Researcher: The target is the nucleotidyl transferase AbiEii toxin of a type IV toxin-antitoxin system from Mesorhizobium.

Target sequence: MTTIEATRTFWDKVVVAHGLRRWYERRGELRQEGQRVSRHYYDLHCLLGSETGKAALGDLDLGADCVRHARMFFDRPDYDLASAVPGSFAIAPAPKMVDALTRDYANTAAMIFGTPPSFDDILESARQIEQDINTHS

Starting minibinder: GEEELFKKLQKKFIKYAKKKVKKFGVKPPKSIWKALIKNGSVSTFLDWTLMNVLDDEDDVEDLQEVFEKHKDELAEAISELLEELEEEQ

Backbone model:
């Protein structure tokens, strides 16, 4: 995996988290609940702990390009990808969304080889990412 | 079995890709799929697509497992479709 490929994967997952959060705000439901949708938050946690994820976090131009690509294929109004810009990213799950993600995480954790991270640690990574990209600009 | 679930998933992904290509109102943009593959966006494109194609399915957990196992094969199938659509110009 090249460094560019891994840094883009980080931002692509950030955009997914944004879409899931906005969908929840508008529809009151977690998309793909029970279908390992929490894996996207697990992936962000793992990538944030890597050198590549830390480097990607500072590359807001790459983030903007990832949003543009997602809007070409997945620009449904309830994902609100128009608000996926620094200062407006919504990455951390909404409080009521956390219960649904925690239930889903049991399915994601079952697929992880070894000891899965606690979901609380995963949520904290999402909060850190949101804070960093919204205040970094 | 697993092969039947993969074929079902492949058909759903191809149907979604065709729908999005038609939405541009012209032949598919020549570089979109190549850009997704080249820039590492293919994995996330597939994850987004999975989210949108499994809404009405009863076999979601099994299809999810087949998806995770065969992501690269799905990416290849969709890439071949997009190349065929470009050839029809």
């Amino acid at each position: 995996m090249t460094t560019i490929e891994a840094t883009r994967t980080f931002w692509d997952k950030v955009v997914v988290a944004h879409g899931l959060r906005r969908w929840y705000e508008r529809r009151g439901e977690l998309r793909q609940e029970g279908q390992r949708v929490s894996r996207h938050y697990y992936d962000l946690h793992c990538l944030l702990g890597s050198e590549t994820g830390k480097a990607a976090l500072g590359d807001l131009d790459l983030g903007a390009d990832c949003v543009r690509h997602a809007r070409m294929f997945f620009d449904r109004p309830d994902y609100d990808l128009a608000s996926a810009v620094p200062g407006s990213f919504a990455i951390a799950p909404a409080p009521k969304m956390v219960d649904a993600l925690t239930r889903d995480y049991a399915n994601t954790a079952a697929m992880i080889f070894g000891t899965p991270p606690s979901f609380d640690d995963i949520l904290e990574s999402a909060r850190q990412i949101e804070q960093d990209i919204n205040t970094h600009s | 079995g697993e092969e039947e679930l993969f074929k079902k998933l492949q058909k759903k992904f191809i149907k979604y890709a065709k729908k999005k290509v038609k939405k541009f109102g012209v032949k598919p943009p020549k570089s979109i799929w190549k850009a997704l593959i080249k820039n590492g966006s293919v994995s996330t494109f597939l994850d987004w697509t999975l989210m949108n194609v499994l809404d009405d399915e009863d076999d979601v957990e099994d299809l999810q497992e087949v998806f995770e196992k065969h992501k690269d094969e799905l990416a290849e199938a969709i890439s071949e479709l997009l190349e065929e659509l470009e050839e029809e110009q």

Modeller: All structures and binding outcomes discussed here are computed, not measured.

Researcher: What does p.Asp47Pro do in the binder's third helix?

Modeller: It is predicted to impair binding, so the starting design remains the incumbent. Asp47 forms salt bridges with target Lys13 and Arg39 and rests against His40. The proline candidate cannot be placed reliably on the target. Proline has neither the negative charge nor the backbone NH that supports a helix, and either loss could matter.

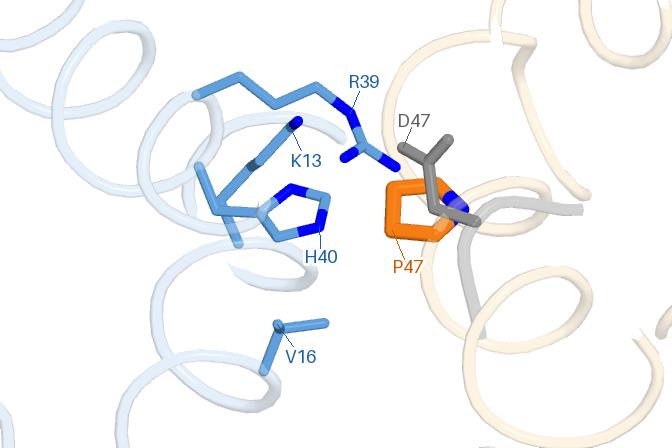
The p.Asp47Pro site, with the old side chain gray, the new one orange, and target Lys13, Val16, Arg39 and His40 blue. Only one of the repeated predictions is pictured each time, with dashes for its possible hydrogen bonds; only those that persist from model to model count as bonds in the text.

Researcher: And p.Met51Thr, one turn along?

Modeller: That candidate comes out far behind in the prediction. Met51 lies against target Leu20, Arg31 and Gln32, while threonine yields no dependable arrangement. A short, branched side chain probably cannot span the surface that flexible methionine covers.

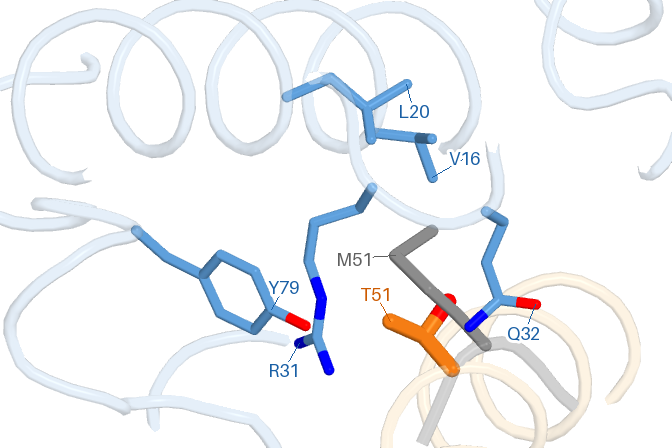
Binder p.Met51Thr beside target Leu20, Arg31 and Gln32.

Researcher: How does p.Glu65Leu fare in the fourth helix?

Modeller: Predicted binding is about the same, and the incumbent stays. Glu65 has no consistent partner on the target, and leucine only grazes target Arg36, apparently too little contact for its hydrophobic surface to count.

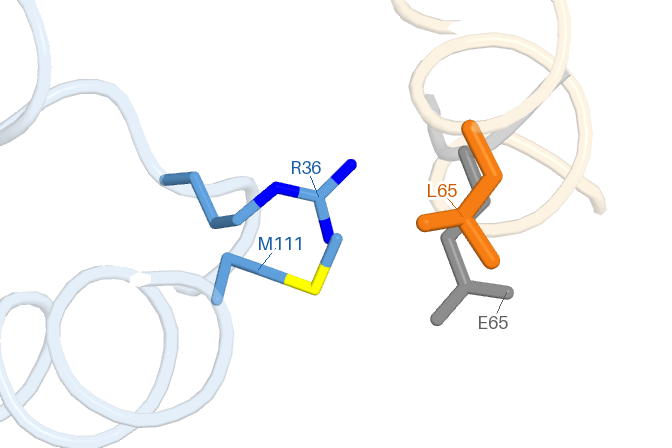
Binder p.Glu65Leu with target Arg36 and Met111.

Researcher: What about keeping the charge there, with p.Glu65Asp?

Modeller: It comes out level in the prediction, so Glu65 is retained. Aspartate does form a salt bridge with target Arg36 that glutamate lacked. An ion pair at the edge of an interface may gain little, since water already solvates both charges well.

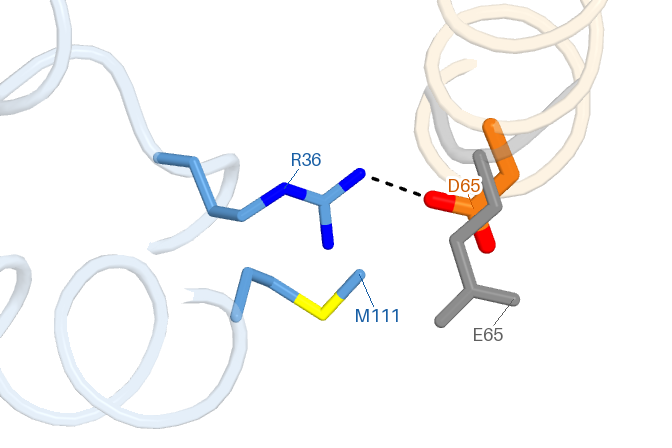
Binder p.Glu65Asp with target Arg36 and Met111.

Researcher: Back in the third helix, what happens with p.Leu54Gly?

Modeller: This is expected to be a weaker binder. Contacts don't explain it: Leu54 has no lasting contact with the target, and the glycine candidate's placement is uncertain. Glycine's flexibility may loosen the helix that presents binder Asp47, Trp48 and Met51.

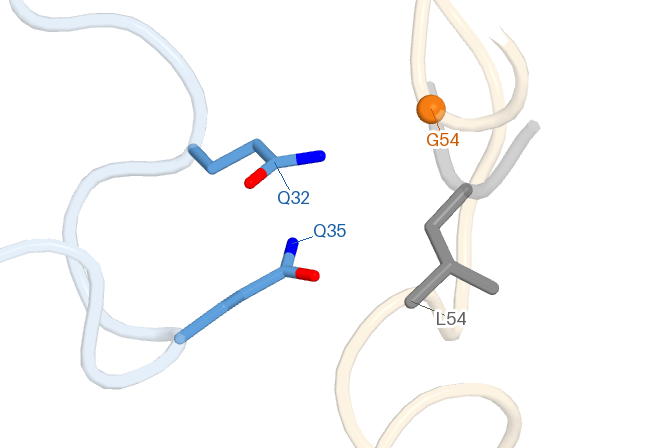
The p.Leu54Gly site with target Gln32 and Gln35.

Researcher: And p.Gln64Lys in the fourth helix?

Modeller: The prediction puts it behind the incumbent. Gln64 brushes target Gln35, Arg36 and Arg39, and with lysine the complex has no trustworthy geometry. A positive charge so near two arginines plausibly brings repulsion.

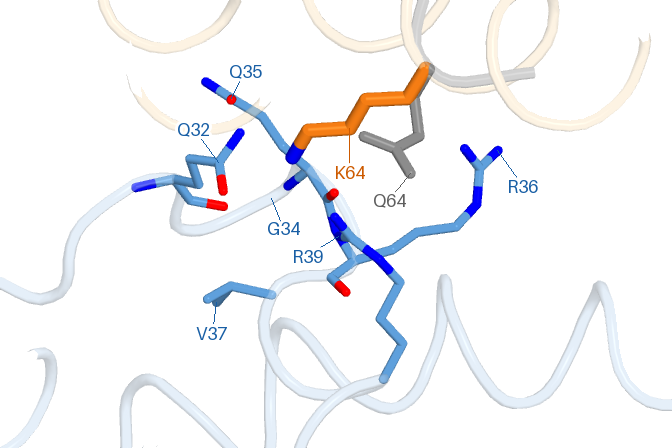
The p.Gln64Lys candidate laid onto the earlier design's pose, near target Gln35, Arg36 and Arg39.

Researcher: What comes of p.Phe45Gln in the third helix?

Modeller: The mutation is predicted to impair binding. Phe45 nestles against target Phe73 and Phe74, whereas the glutamine candidate finds no convincing fit. A polar amide is probably a poor substitute for a ring in this aromatic cluster.

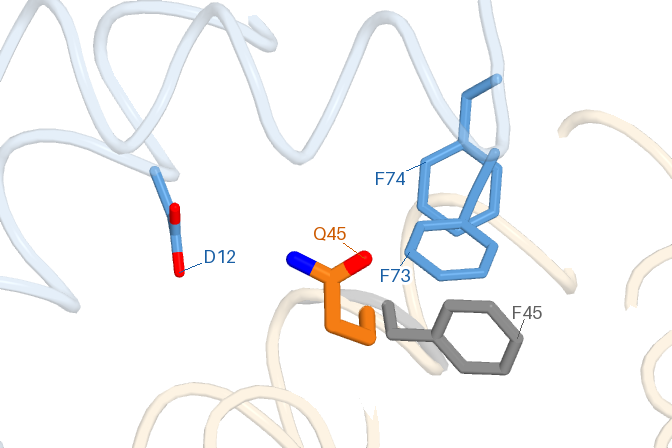
Binder p.Phe45Gln with target Asp12, Phe73 and Phe74.

Researcher: How about p.Lys20Arg in the first helix?

Modeller: It is expected to make a weaker binder. Lys20 lies along target Phe73; where arginine would sit is unresolved. Since the charge is unchanged, shape may be responsible, with the broad guanidinium group fitting less easily than lysine's slim chain.

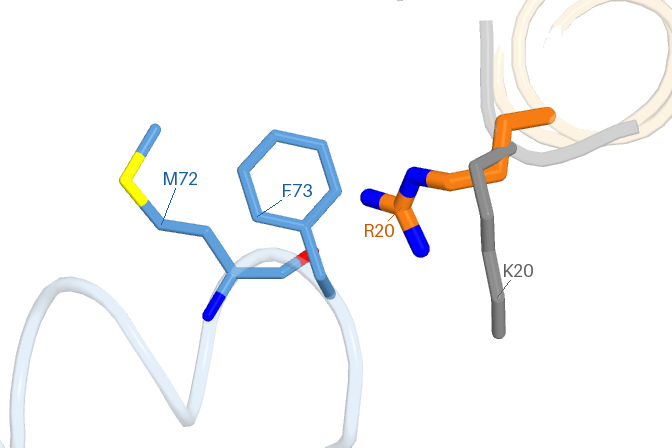
The p.Lys20Arg candidate superimposed on the earlier design's pose, beside target Met72 and Phe73.

Researcher: Returning to the third helix, what does p.Met51Tyr give?

Modeller: A much weaker binder is expected, and the starting design still stands. No reliable complex shows what replaces methionine's contacts with target Leu20, Arg31 and Gln32. Taken with threonine, this suggests the site suits a long, pliable side chain better than either a short branch or a rigid ring.

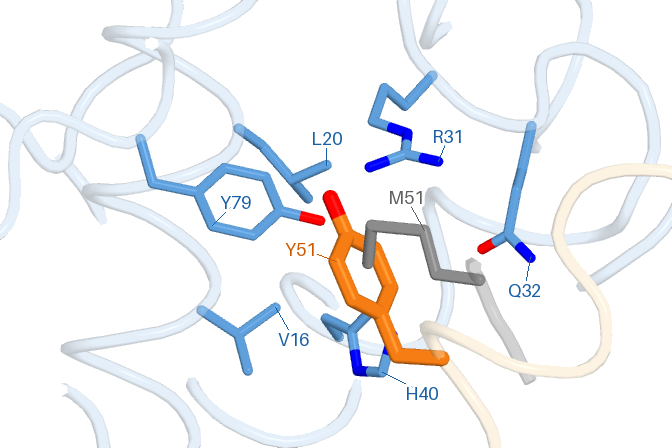
Binder p.Met51Tyr among target Leu20, Arg31, Gln32 and Tyr79.

Researcher: And p.Tyr16Phe in the first helix?

Modeller: It comes out ahead in the prediction and becomes the incumbent. Tyr16 leans on target Phe74 and hydrogen-bonds to the backbone of Phe73. Phenylalanine gives up that bond but keeps the ring contact. Perhaps stripping water from the hydroxyl costs more than its hydrogen bond repays in these nonpolar surroundings.

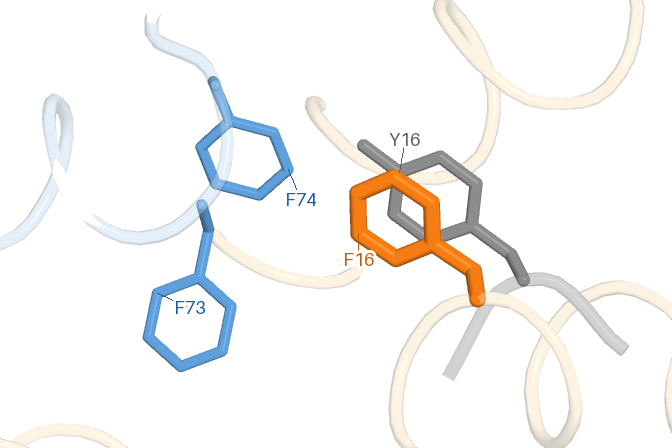
Binder p.Tyr16Phe next to target Phe73 and Phe74.

Researcher: With Phe16 in place, what does p.Gln64Ser do?

Modeller: Predicted binding hardly changes, so Gln64 stays. In this incumbent it sits against target Gln35, which serine only skims. Elsewhere, binder Ile32, Asn52 and Asp55 lose contacts with target Met72, Arg76 and Arg31, respectively, without evident cost. That serine is tolerated suggests the trouble with lysine lies in what it adds, more than in losing glutamine.

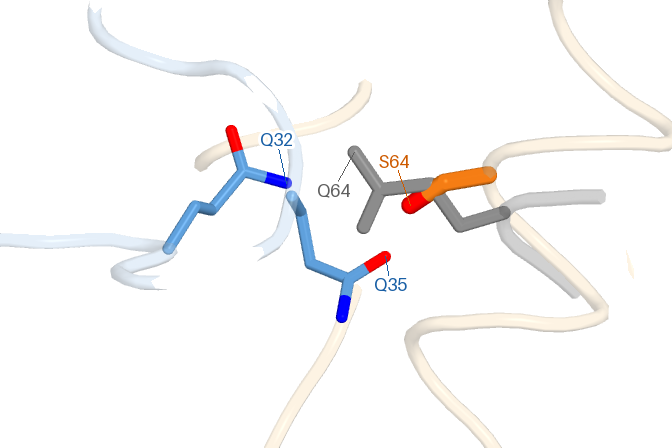
The p.Gln64Ser site with target Gln32 and Gln35.

Researcher: What about p.Pro29Val in the second helix?

Modeller: It is predicted to improve binding and is carried forward with Phe16. Pro29 has no persistent target contact, while valine lightly touches target Phe73, and binder Phe16 now reaches that ring too. Meanwhile, binder Asn52 loses its hydrogen bond to target Arg76, and binder Asp55 its salt bridges to Arg31 and Arg76. Better enclosure of Phe73 may outweigh those losses, though freeing the backbone from proline could also contribute.

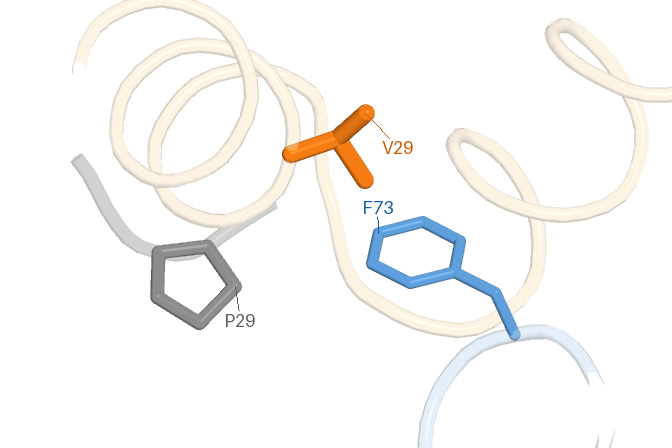
The p.Pro29Val site beside target Phe73, with the old binder laid onto the new pose.

Researcher: How does p.Asn52Glu fare in the third helix?

Modeller: This candidate is expected to be a much stronger binder and takes over as incumbent. Asn52 contacts target Phe74 and Tyr79 and hydrogen-bonds to the latter. Glutamate preserves all that and adds salt bridges to target Arg31 and Arg76, so its charge and reach are the likely explanation. Nearby, binder Trp48 gains a hydrogen bond to target Tyr79 and contact with Leu81, and binder Met51 settles against target Leu20.

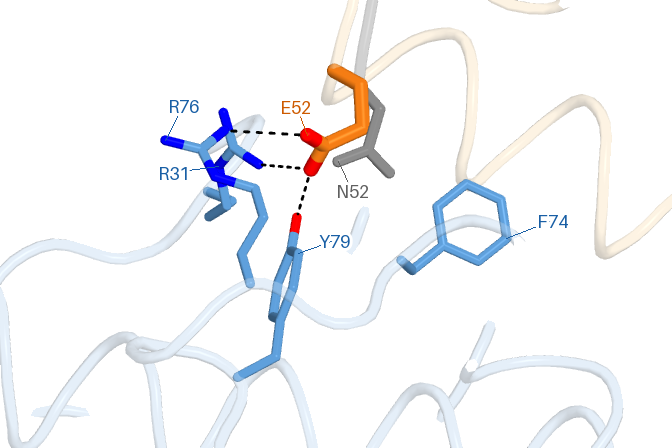
Binder p.Asn52Glu among target Arg31, Phe74, Arg76 and Tyr79.

Researcher: On that background, what does p.Ile32Tyr do in the second helix?

Modeller: It falls behind in the prediction. Both side chains touch target His69, Met72 and Phe73, so the partners alone don't account for it. A large, flat ring may fit that surface less snugly than isoleucine.

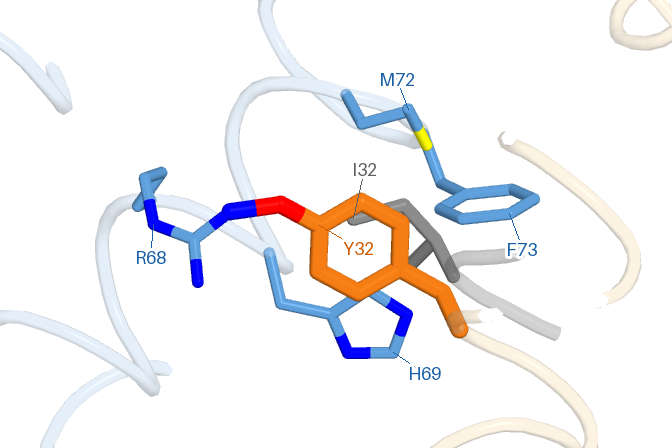
Binder p.Ile32Tyr facing target His69, Met72 and Phe73.

Researcher: And p.Asn39Ser, further along that helix?

Modeller: Binding is predicted to be impaired. Serine contacts target Arg8 just as asparagine does, while binder Ser41 gains contact with that arginine and binder Asp47 a salt bridge to target Lys13. These contacts offer no clear reason for the decline.

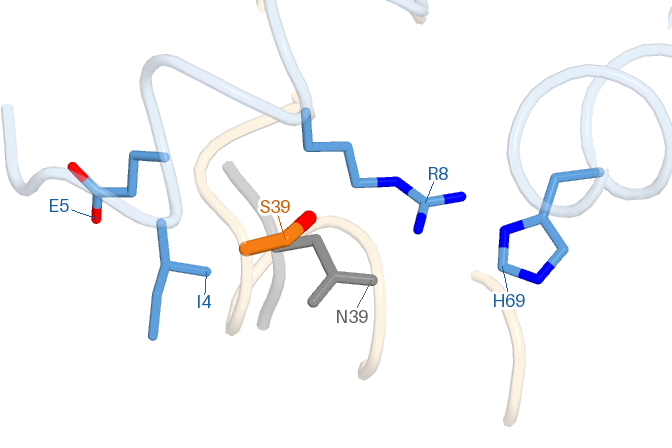
The p.Asn39Ser site with target Ile4, Glu5, Arg8 and His69.

Researcher: What happens with p.Ile32Phe?

Modeller: It is expected to bind more weakly, so Ile32 stays. Phenylalanine keeps isoleucine's contacts with target His69 and Phe73 but loses Met72. Tyrosine retains Met72 and also trails, which makes aromatic bulk or shape the likelier shared cause.

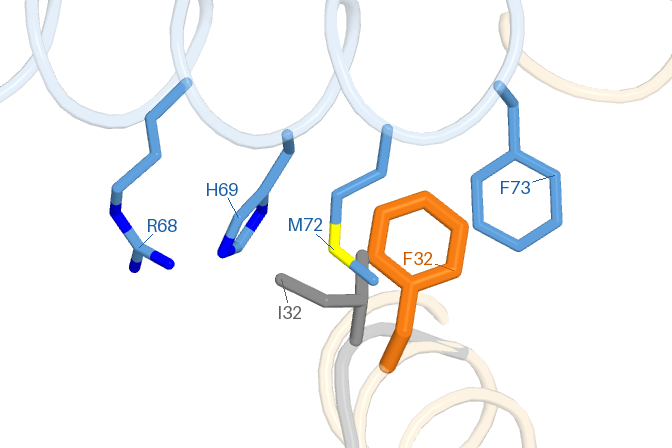
Binder p.Ile32Phe with target Arg68, His69, Met72 and Phe73.

Researcher: How about p.Ala35Ile, also in the second helix?

Modeller: The prediction has it roughly even with the incumbent, which keeps alanine. Ala35 just reaches target His69, whereas isoleucine rests on target Arg8. There seems to be room for a larger side chain, but little reward.

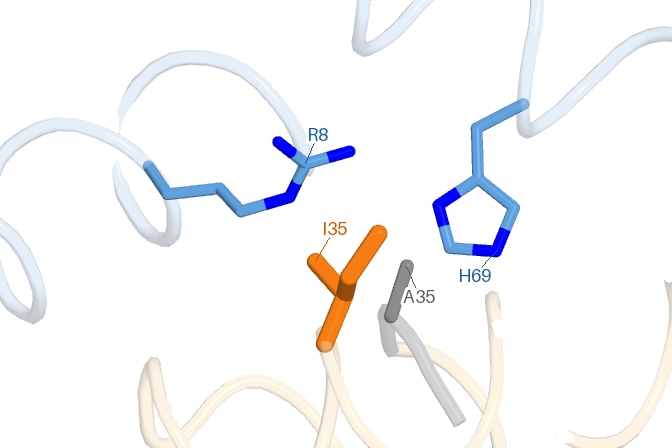
Binder p.Ala35Ile near target Arg8 and His69.

Researcher: What does p.Trp48Ile do in the third helix?

Modeller: It is predicted to impair binding severely. Trp48 fits among target Val15, Val16, Ala70, Phe74, Tyr79 and Leu81, and hydrogen-bonds to Tyr79. Isoleucine keeps only Val16 and Phe74 and picks up Asp12, probably leaving the hydrophobic pocket underfilled. Other contacts shift too: binder Val29 leaves target Phe73, binder Ser41 loses its hydrogen bond to Asp12, binder Asn39 trades Arg8 for Ile4, and binder Thr44 engages Thr9. That suggests the indole also helps seat the whole binder.

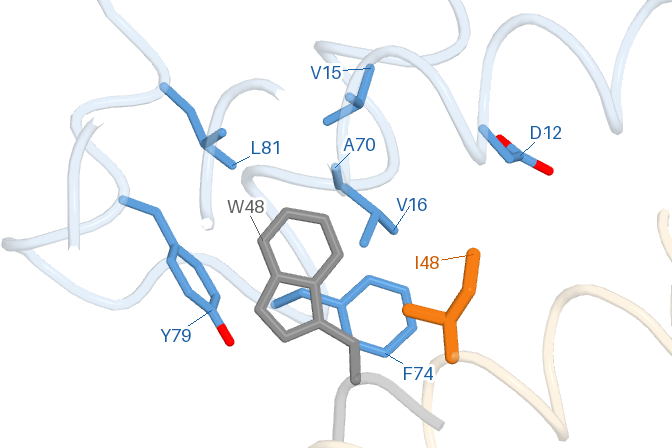
Binder p.Trp48Ile among target Asp12, Val15, Val16, Phe74, Tyr79 and Leu81.

Researcher: And p.Asp47Asn next door?

Modeller: In the prediction it comes out far behind. The incumbent's Asp47 forms a salt bridge with target Arg39 and touches His40; asparagine manages only a hydrogen bond to Arg39. The two side chains are nearly the same size, so charge is the likely requirement, consistent with the proline result.

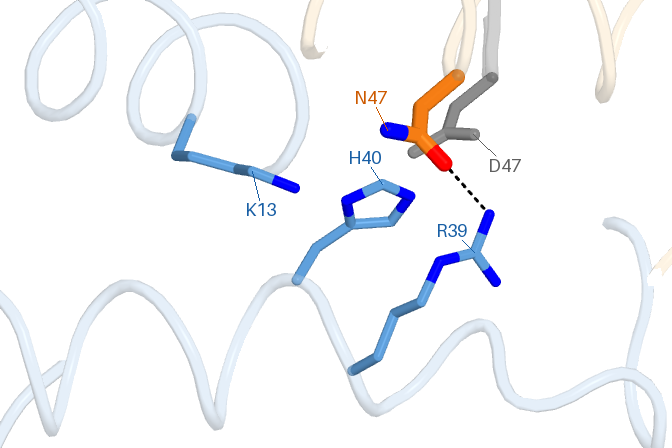
Binder p.Asp47Asn with target Lys13, Arg39 and His40.

Researcher: Which design is best overall?

Modeller: The one combining p.Tyr16Phe, p.Pro29Val and p.Asn52Glu. It is expected to be a much stronger binder than the starting design, and its interface is modelled with confidence.

Its sequence: GEEELFKKLQKKFIKFAKKKVKKFGVKPVKSIWKALIKNGSVSTFLDWTLMEVLDDEDDVEDLQEVFEKHKDELAEAISELLEELEEEQ

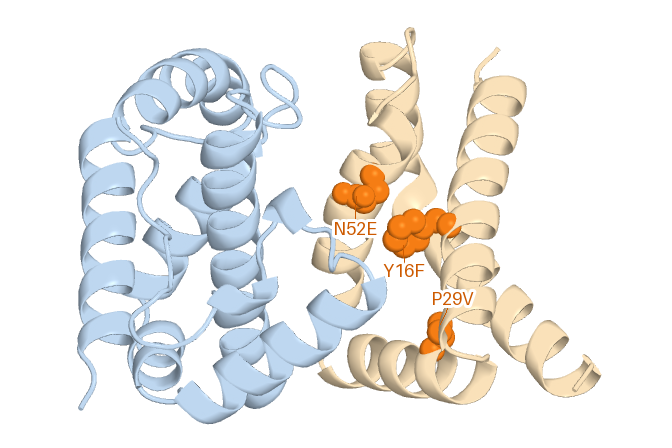
The whole final complex, with the target pale blue, the binder pale orange, and the changed side chains Phe16, Val29 and Glu52 as orange spheres.

Researcher: So what does this target want from a binder?

Modeller: The predictions favor a third helix with a large aromatic anchor, Trp48, in the target's hydrophobic pocket, and a flexible Met51 against target Leu20, Arg31 and Gln32. Around these they favor well-placed acids: binder Asp47 facing target Arg39, and binder Glu52 pairing with target Arg31 and Arg76, as binder Asp55 also does in the best design.

Around target Phe73 and Phe74, they favor nonpolar packing from binder Phe16, Phe45, Val29 and Ile32, along with the slender chain of Lys20. Asparagine is preferred to serine at binder position 39, while positions 35 and 65 tolerate the substitutions tried without benefit.

On the binder, the predictions argue against shrinking Trp48, neutralizing Asp47, replacing Met51 with threonine or tyrosine, and making Phe45 polar. They also disfavor aromatic rings at 32, arginine at 20, lysine at 64, and the helix-weakening proline at 47 or glycine at 54.